Designing a minibinder for phosphoribosylanthranilate isomerase

The target is phosphoribosylanthranilate isomerase from Flavobacteriales.

Target sequence: MDKKNICGLSETELEELKEKHGFLIVGTISQGESQYNAIFKEPDFKTLEATGSIAKNNEIKGTKALYDNCIVKADHEIENRDFLKLKSVECVANHMNSFSTSVKNL

Starting binder sequence: NLTLEELVEKLIEEVDEQMEEIYEIFSNGKVTEDDVKTFRNILVNFAKFSIEDLMESNDVTDELYEYYEKRVSKIIDKYEELLREVLENQ

Structure prediction before any mutation:
Amino acid sequence: MDKKNICGLSETELEELKEKHGFLIVGTISQGESQYNAIFKEPDFKTLEATGSIAKNNEIKGTKALYDNCIVKADHEIENRDFLKLKSVECVANHMNSFSTSVKNL
Amino acid sequence: NLTLEELVEKLIEEVDEQMEEIYEIFSNGKVTEDDVKTFRNILVNFAKFSIEDLMESNDVTDELYEYYEKRVSKIIDKYEELLREVLENQ
Repeated sequence: MDKKNICGLSETELEELKEKHGFLIVGTISQGESQYNAIFKEPDFKTLEATGSIAKNNEIKGTKALYDNCIVKADHEIENRDFLKLKSVECVANHMNSFSTSVKNL
Repeated sequence: NLTLEELVEKLIEEVDEQMEEIYEIFSNGKVTEDDVKTFRNILVNFAKFSIEDLMESNDVTDELYEYYEKRVSKIIDKYEELLREVLENQ
């Protein structure tokens, strides 16, 4: 992963955010050679359930709620375009899906 | 057809119902101070987003918007107080 100044933050600033929020997710939206980054905190279970409840009635509102409650820092381009905001939230779901599970009887 | 004022009242009822569901989610199990802060943020943002479609499609006056905002603020305060009581009594 490229560790240059993500979202314009220094390495020290990133460490401060990690101490404040715990685990951070860096989401990248790519189009051609352009890349835009957003930094999210992990949503807790109650946040996921609550935003899921909103999404049940209106998917866009639920996605906006998740973005607003998990966003820590975003590139200017994401902050100014609703489509990119909504797309960036997929990174939170992808993070959750990146874990594997297995089961074994003892 | 509903008047704009009636549409705003219907919206407030829908907002209240959704906020009640979110309250039930947050009040289930152990409640922390961070839960209360997160809960309020979710409700405030939800209320703000919920009127956007109506405002885009209609000429909502400043008075009607202030009425909506005042009404939903009271609902938010009610649910936050309820959740804080759960926090204090557990």

Nothing here is measured in a lab: the structures and the effects of all changes are computed predictions.

Step 1 combines Q18G in the binder's first helix with F49I in its second. The pair is predicted to weaken binding and is dropped. Q18 hydrogen bonds to target S53 and N57 and rests against target I54, whereas glycine holds no steady contact. At binder position 49, isoleucine keeps target K64 and trades target D68 for K61 and A65, while binder I42 picks up target A50. The lost hydrogen bonds and glycine's poor fit in a helix are plausible causes, but this step cannot separate the two replacements.

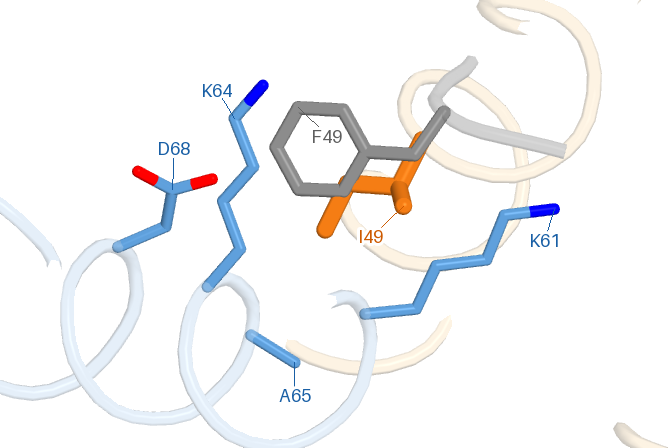
F49I beside target K61, K64, A65 and D68, with the old side chain in gray, the new one in orange and target residues in blue. Here and below, any dashes link polar atoms that lie close in one sampled model; the text goes by what most predictions agree on, which may be fewer bonds.

Step 2 makes N41E and S50N, both in the second helix. Predicted binding is improved, and this becomes the working design. Binder S50 only grazes target K61, but the longer asparagine hydrogen bonds to it. Binder position 41 stays peripheral, brushing target N69 and now target K41 too. Elsewhere, binder N45 gains a hydrogen bond to target N69, and binder E56 comes near the like-charged target D82. Binder F26 loses target A50, binder F49 loses target D68, and binder E52 gives up its salt bridge to target K64. The new hydrogen bonds may outweigh these costs, though neither replacement can be credited alone.

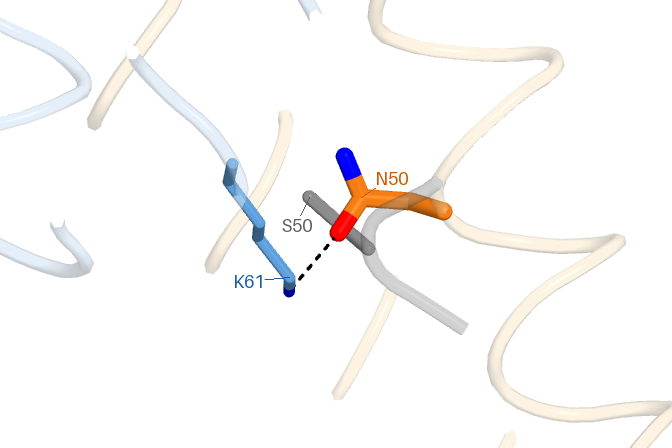
S50N shown with target K61.

Step 3 tries D34E in the second helix. It is predicted to be neutral and is not kept. Neither side chain has a lasting contact with the target, so a longer one with the same charge probably has little to act on.

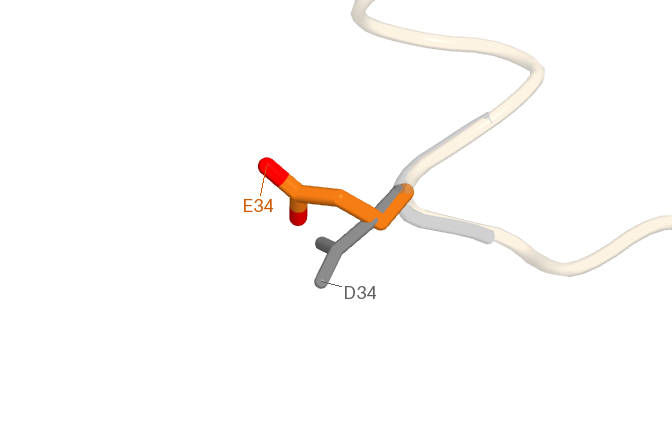
D34E, with no target residue near enough to draw.

Step 4 makes T3S in the loop at the binder's N terminus. Predicted binding is essentially unchanged, and T3 stays. Neither threonine nor serine engages the target steadily, which fits the indifference to losing a methyl group.

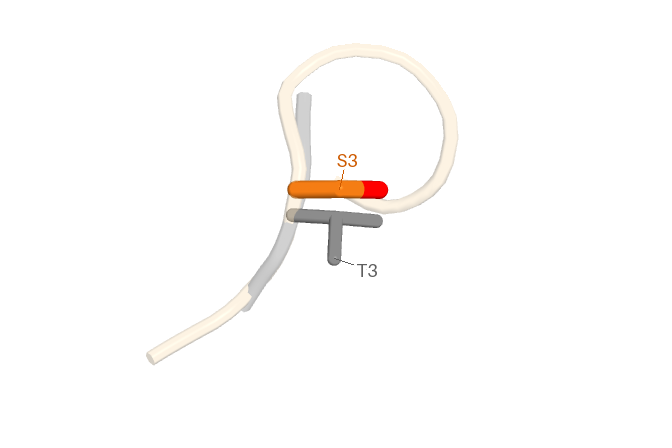
T3S, with no target residue in drawing range.

Step 5 tests F46M in the second helix. The result is a large predicted loss, so F46 remains. Both side chains lie against target I54, and the variant even adds a salt bridge from binder D53 to target K61, so the contacts do not explain the drop. Possibly the broad, rigid ring covers the hydrophobic surface or supports the binder's helices better than flexible methionine does.

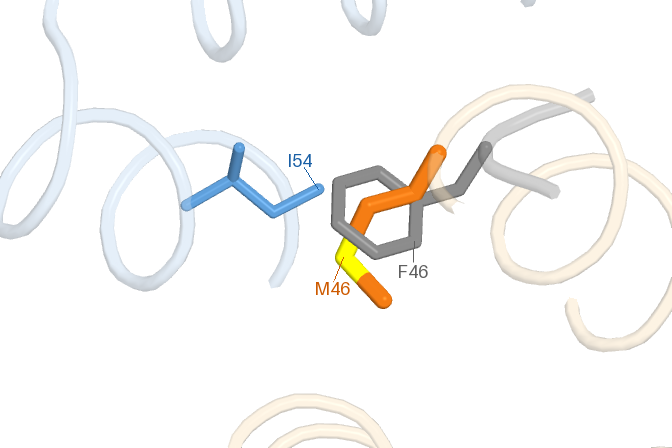
F46M next to target I54.

Step 6 introduces I25E in the first helix. The predicted effect is negative, and the replacement is discarded. Binder I25 packs against target E49. Glutamate gives that up for a hydrogen bond to target S53, while binder I42 gains target A50. The new bond may be too little to pay for lost packing and a negative charge placed near a target glutamate.

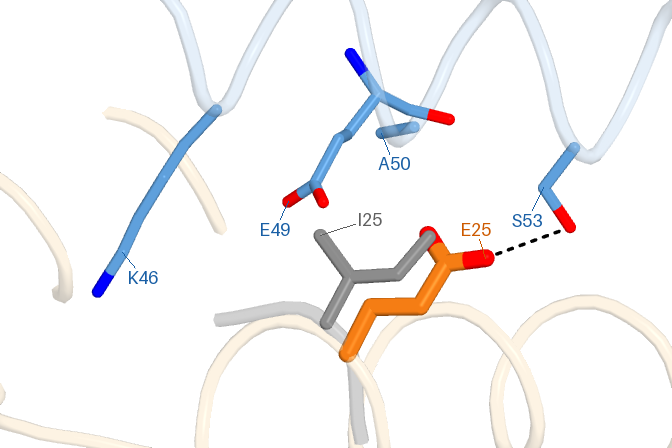
I25E among target K46, E49, A50 and S53.

Step 7 pairs E21Y in the first helix with F49N in the second. Together they are predicted to be strongly deleterious, and neither is kept. In the working design, E21 hydrogen bonds to target S53 and F49 lies along target K61 and K64. The variant cannot be placed reliably on the target, so its contacts are unknown. A bulky tyrosine could disrupt the hydrogen bond, or a small polar asparagine could cover the lysines' hydrocarbon stems poorly.

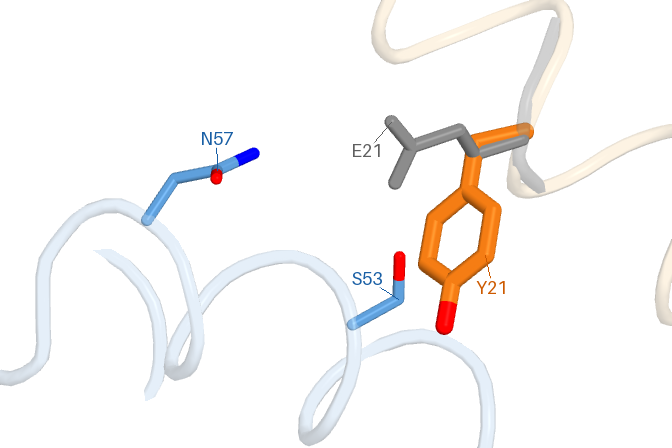
E21Y laid onto the earlier design's pose, near target S53 and N57.

Step 8 makes F26H in the first helix. Predicted binding is sharply reduced, and F26 is retained. F26 sits against target K46 and also makes a backbone hydrogen bond to it. With histidine, no dependable bound arrangement emerges. Since histidine offers the same backbone, the likely problem is its smaller, more polar ring, which may be a poor partner for the nonpolar part of that lysine.

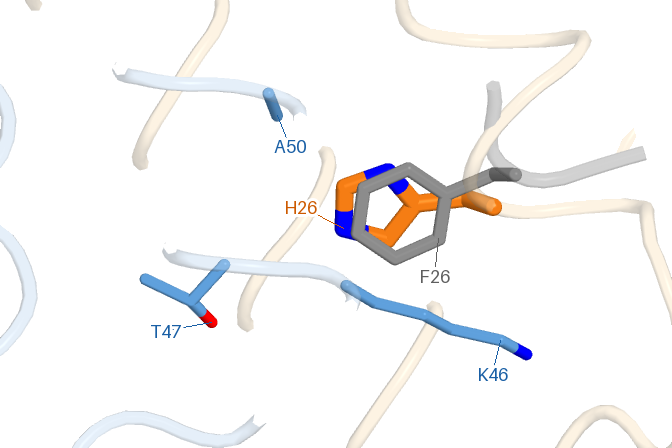
F26H with target K46, T47 and A50.

Step 9 applies F49I on its own. It is predicted to strengthen binding and joins N41E and S50N in the working design. Isoleucine keeps the ring's contacts with target K61 and K64 and adds target A65. Binder I42 also reaches target A50, and binder N50 and D53 settle against target K61. A compact, branched side chain seems to let the second helix fit more closely. This points to Q18G as the harmful part of step 1, although the background sequence now differs.

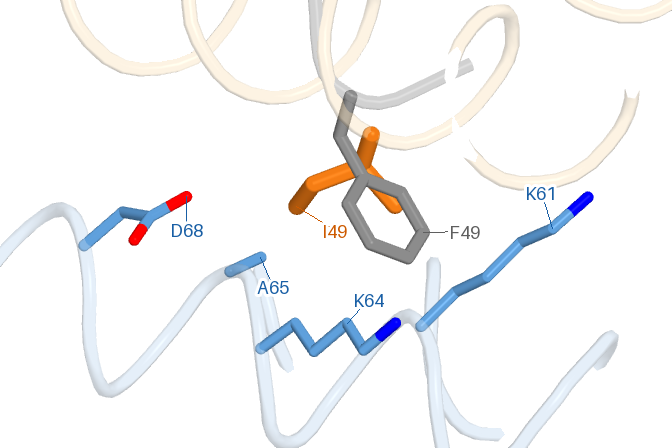
F49I against target K61, K64, A65 and D68.

Step 10 combines F26Q in the first helix with I42S in the second. The predicted effect is strongly negative, and the working design stands. Before the change, binder F26 contacts target K46, and binder I42 nestles against target T47, A50 and N69. Afterwards the binder's placement is too uncertain to read. Both replacements turn hydrophobic packing residues polar, and either or both could account for the loss.

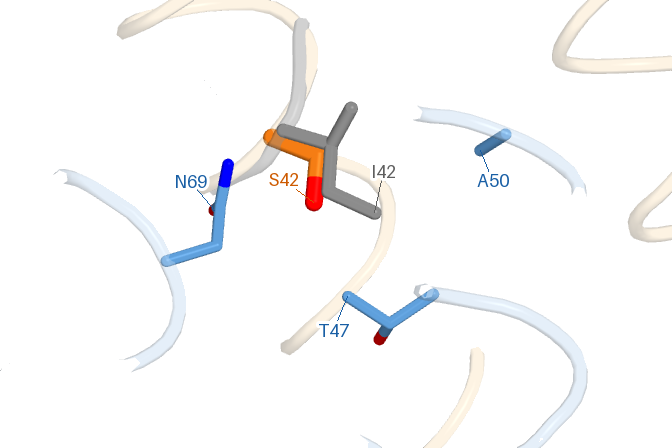
I42S overlaid on the earlier design's pose, with target T47, A50 and N69.

Step 11 makes E21T in the first helix and I42N in the second. This pair is predicted to weaken binding greatly and is set aside. There is no trustworthy model of the complex. Threonine may be too short to keep E21's hydrogen bond to target S53, and asparagine puts an amide where isoleucine meets target T47, A50 and N69. Both polar replacements of binder I42 accompany large losses, which suggests a need for hydrophobic bulk, but neither is tested alone.

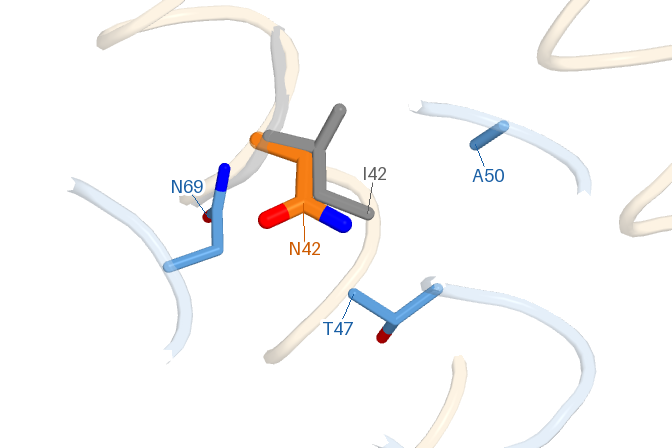
I42N placed on the earlier design's pose, beside target T47, A50 and N69.

Step 12 tries N45W in the second helix. It brings a large predicted loss and is not adopted. Binder N45 touches target D68 and hydrogen bonds to target N69. Tryptophan spreads over target K61, K64, A65 and D68 and hydrogen bonds to D68 instead. Meanwhile binder I42 loses its hold on target T47, A50 and N69. The large ring appears to win its own contacts by prying the neighbouring helical turn off the target.

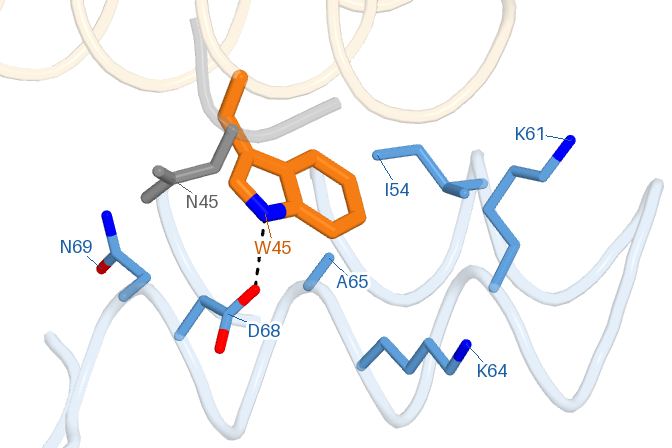
N45W surrounded by target I54, K61, K64, A65, D68 and N69.

Step 13 puts Q18F and I25L into the first helix. Predicted binding is reduced, so neither carries forward. Binder F18 still touches target S53, I54 and N57 but cannot make glutamine's hydrogen bonds. Binder L25 meets target E49 just as isoleucine does. Binder E21 also loses its hydrogen bond to target S53, and binder I22 loses target A50. The missing polar bonds are a likely cause, though leucine may contribute.

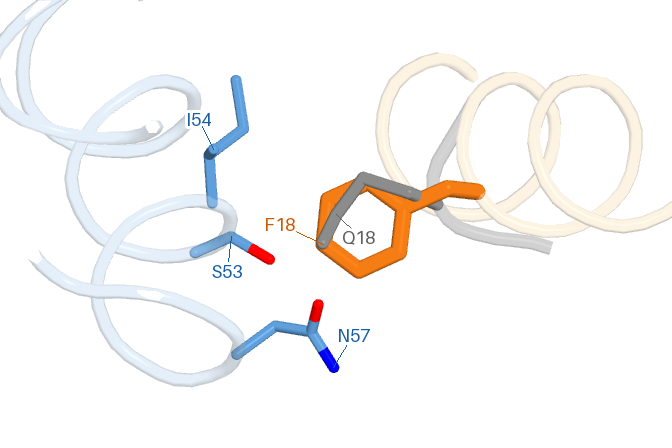
Q18F facing target S53, I54 and N57.

Step 14 tests N50F in the second helix. It is predicted to be highly deleterious, and N50 stays. Asparagine both rests on target K61 and hydrogen bonds to it, while phenylalanine keeps only the packing. Together with the move from serine in step 2, this suggests that the position suits a polar side chain long enough to reach the lysine's amino group.

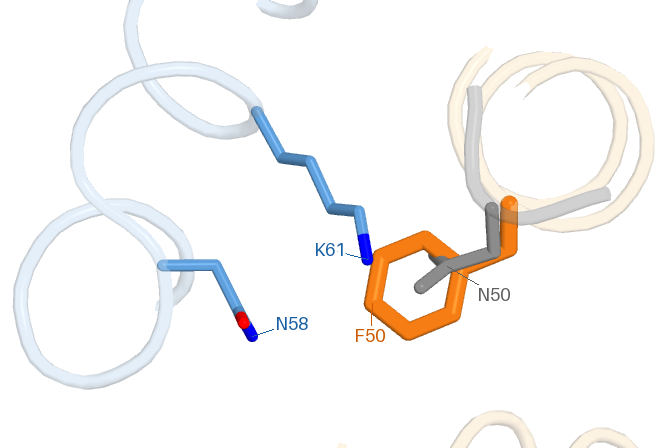
N50F near target N58 and K61.

Step 15 joins Q18W in the first helix to D53T in the second. Predicted binding is much reduced, and both are dropped. Tryptophan covers target S53, I54 and N57 without glutamine's hydrogen bonds. Threonine still touches target K61 but lacks the charge for aspartate's salt bridge. Binder I22 also loses target I54, and binder I42 loses target A50. Lost polar pairing and crowding by the large ring may both matter, and the share of each replacement is unresolved.

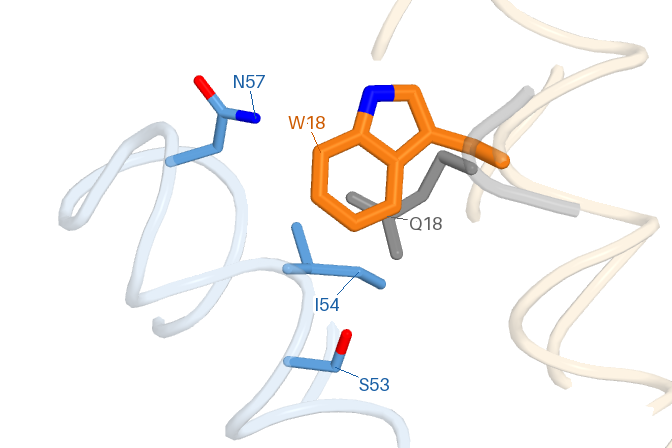
Q18W alongside target S53, I54 and N57.

Step 16 makes M19I in the first helix and D59E in a loop. The predicted effect is neutral, and the working design is left as it is. Neither position holds a steady target contact before or after, and both replacements preserve the general character of the side chain.

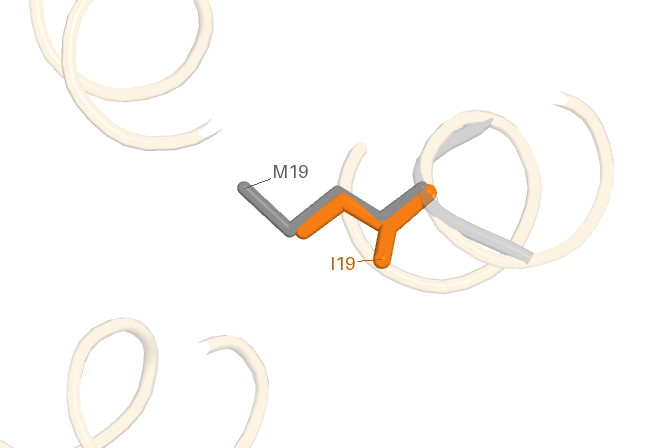
M19I, with no target residue close enough to show.

The best design overall is the one from step 9, carrying N41E, F49I and S50N. It is predicted to bind far better than the starting design, and its interface is modelled with confidence.

Final binder sequence: NLTLEELVEKLIEEVDEQMEEIYEIFSNGKVTEDDVKTFREILVNFAKINIEDLMESNDVTDELYEYYEKRVSKIIDKYEELLREVLENQ

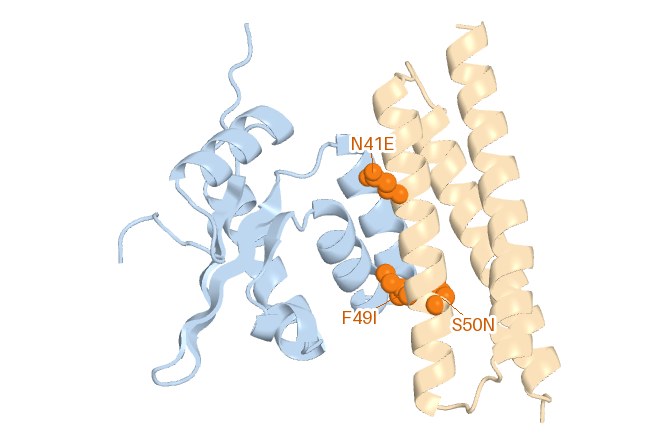
The whole final complex, with the target in pale blue, the binder in pale orange and side chains that differ from the start as orange spheres.

For this target, the predictions favor two helices that combine snug hydrophobic packing with well-placed polar groups. On the binder's first helix, they favor glutamine at 18 to hydrogen bond with target S53 and N57, glutamate at 21 for target S53, isoleucine at 22 against target A50 and I54, isoleucine at 25 against target E49, and phenylalanine at 26 against target K46. That lysine is also held by a backbone hydrogen bond with binder K30 and a salt bridge with binder D35.

On the second helix, they favor isoleucine at 42 against target T47, A50 and N69, a small amide at 45 for target N69, and phenylalanine at 46 over target I54. Around target K61, they favor compact isoleucine at binder position 49, hydrogen-bonding asparagine at 50 and negatively charged aspartate at 53. The preferences at binder positions 18, 21, 42 and 53 rest on paired replacements, and the roles of 22, 30 and 35 on modelled contacts alone.

The predictions disfavor large aromatic rings in place of the binder's hydrogen-bonding residues at 18, 21, 45 and 50, polar side chains at its packing positions 25, 26, 42 and 49, methionine at 46 and, probably, glycine at 18. Conservative replacements at positions that do not engage the target offer no predicted gain.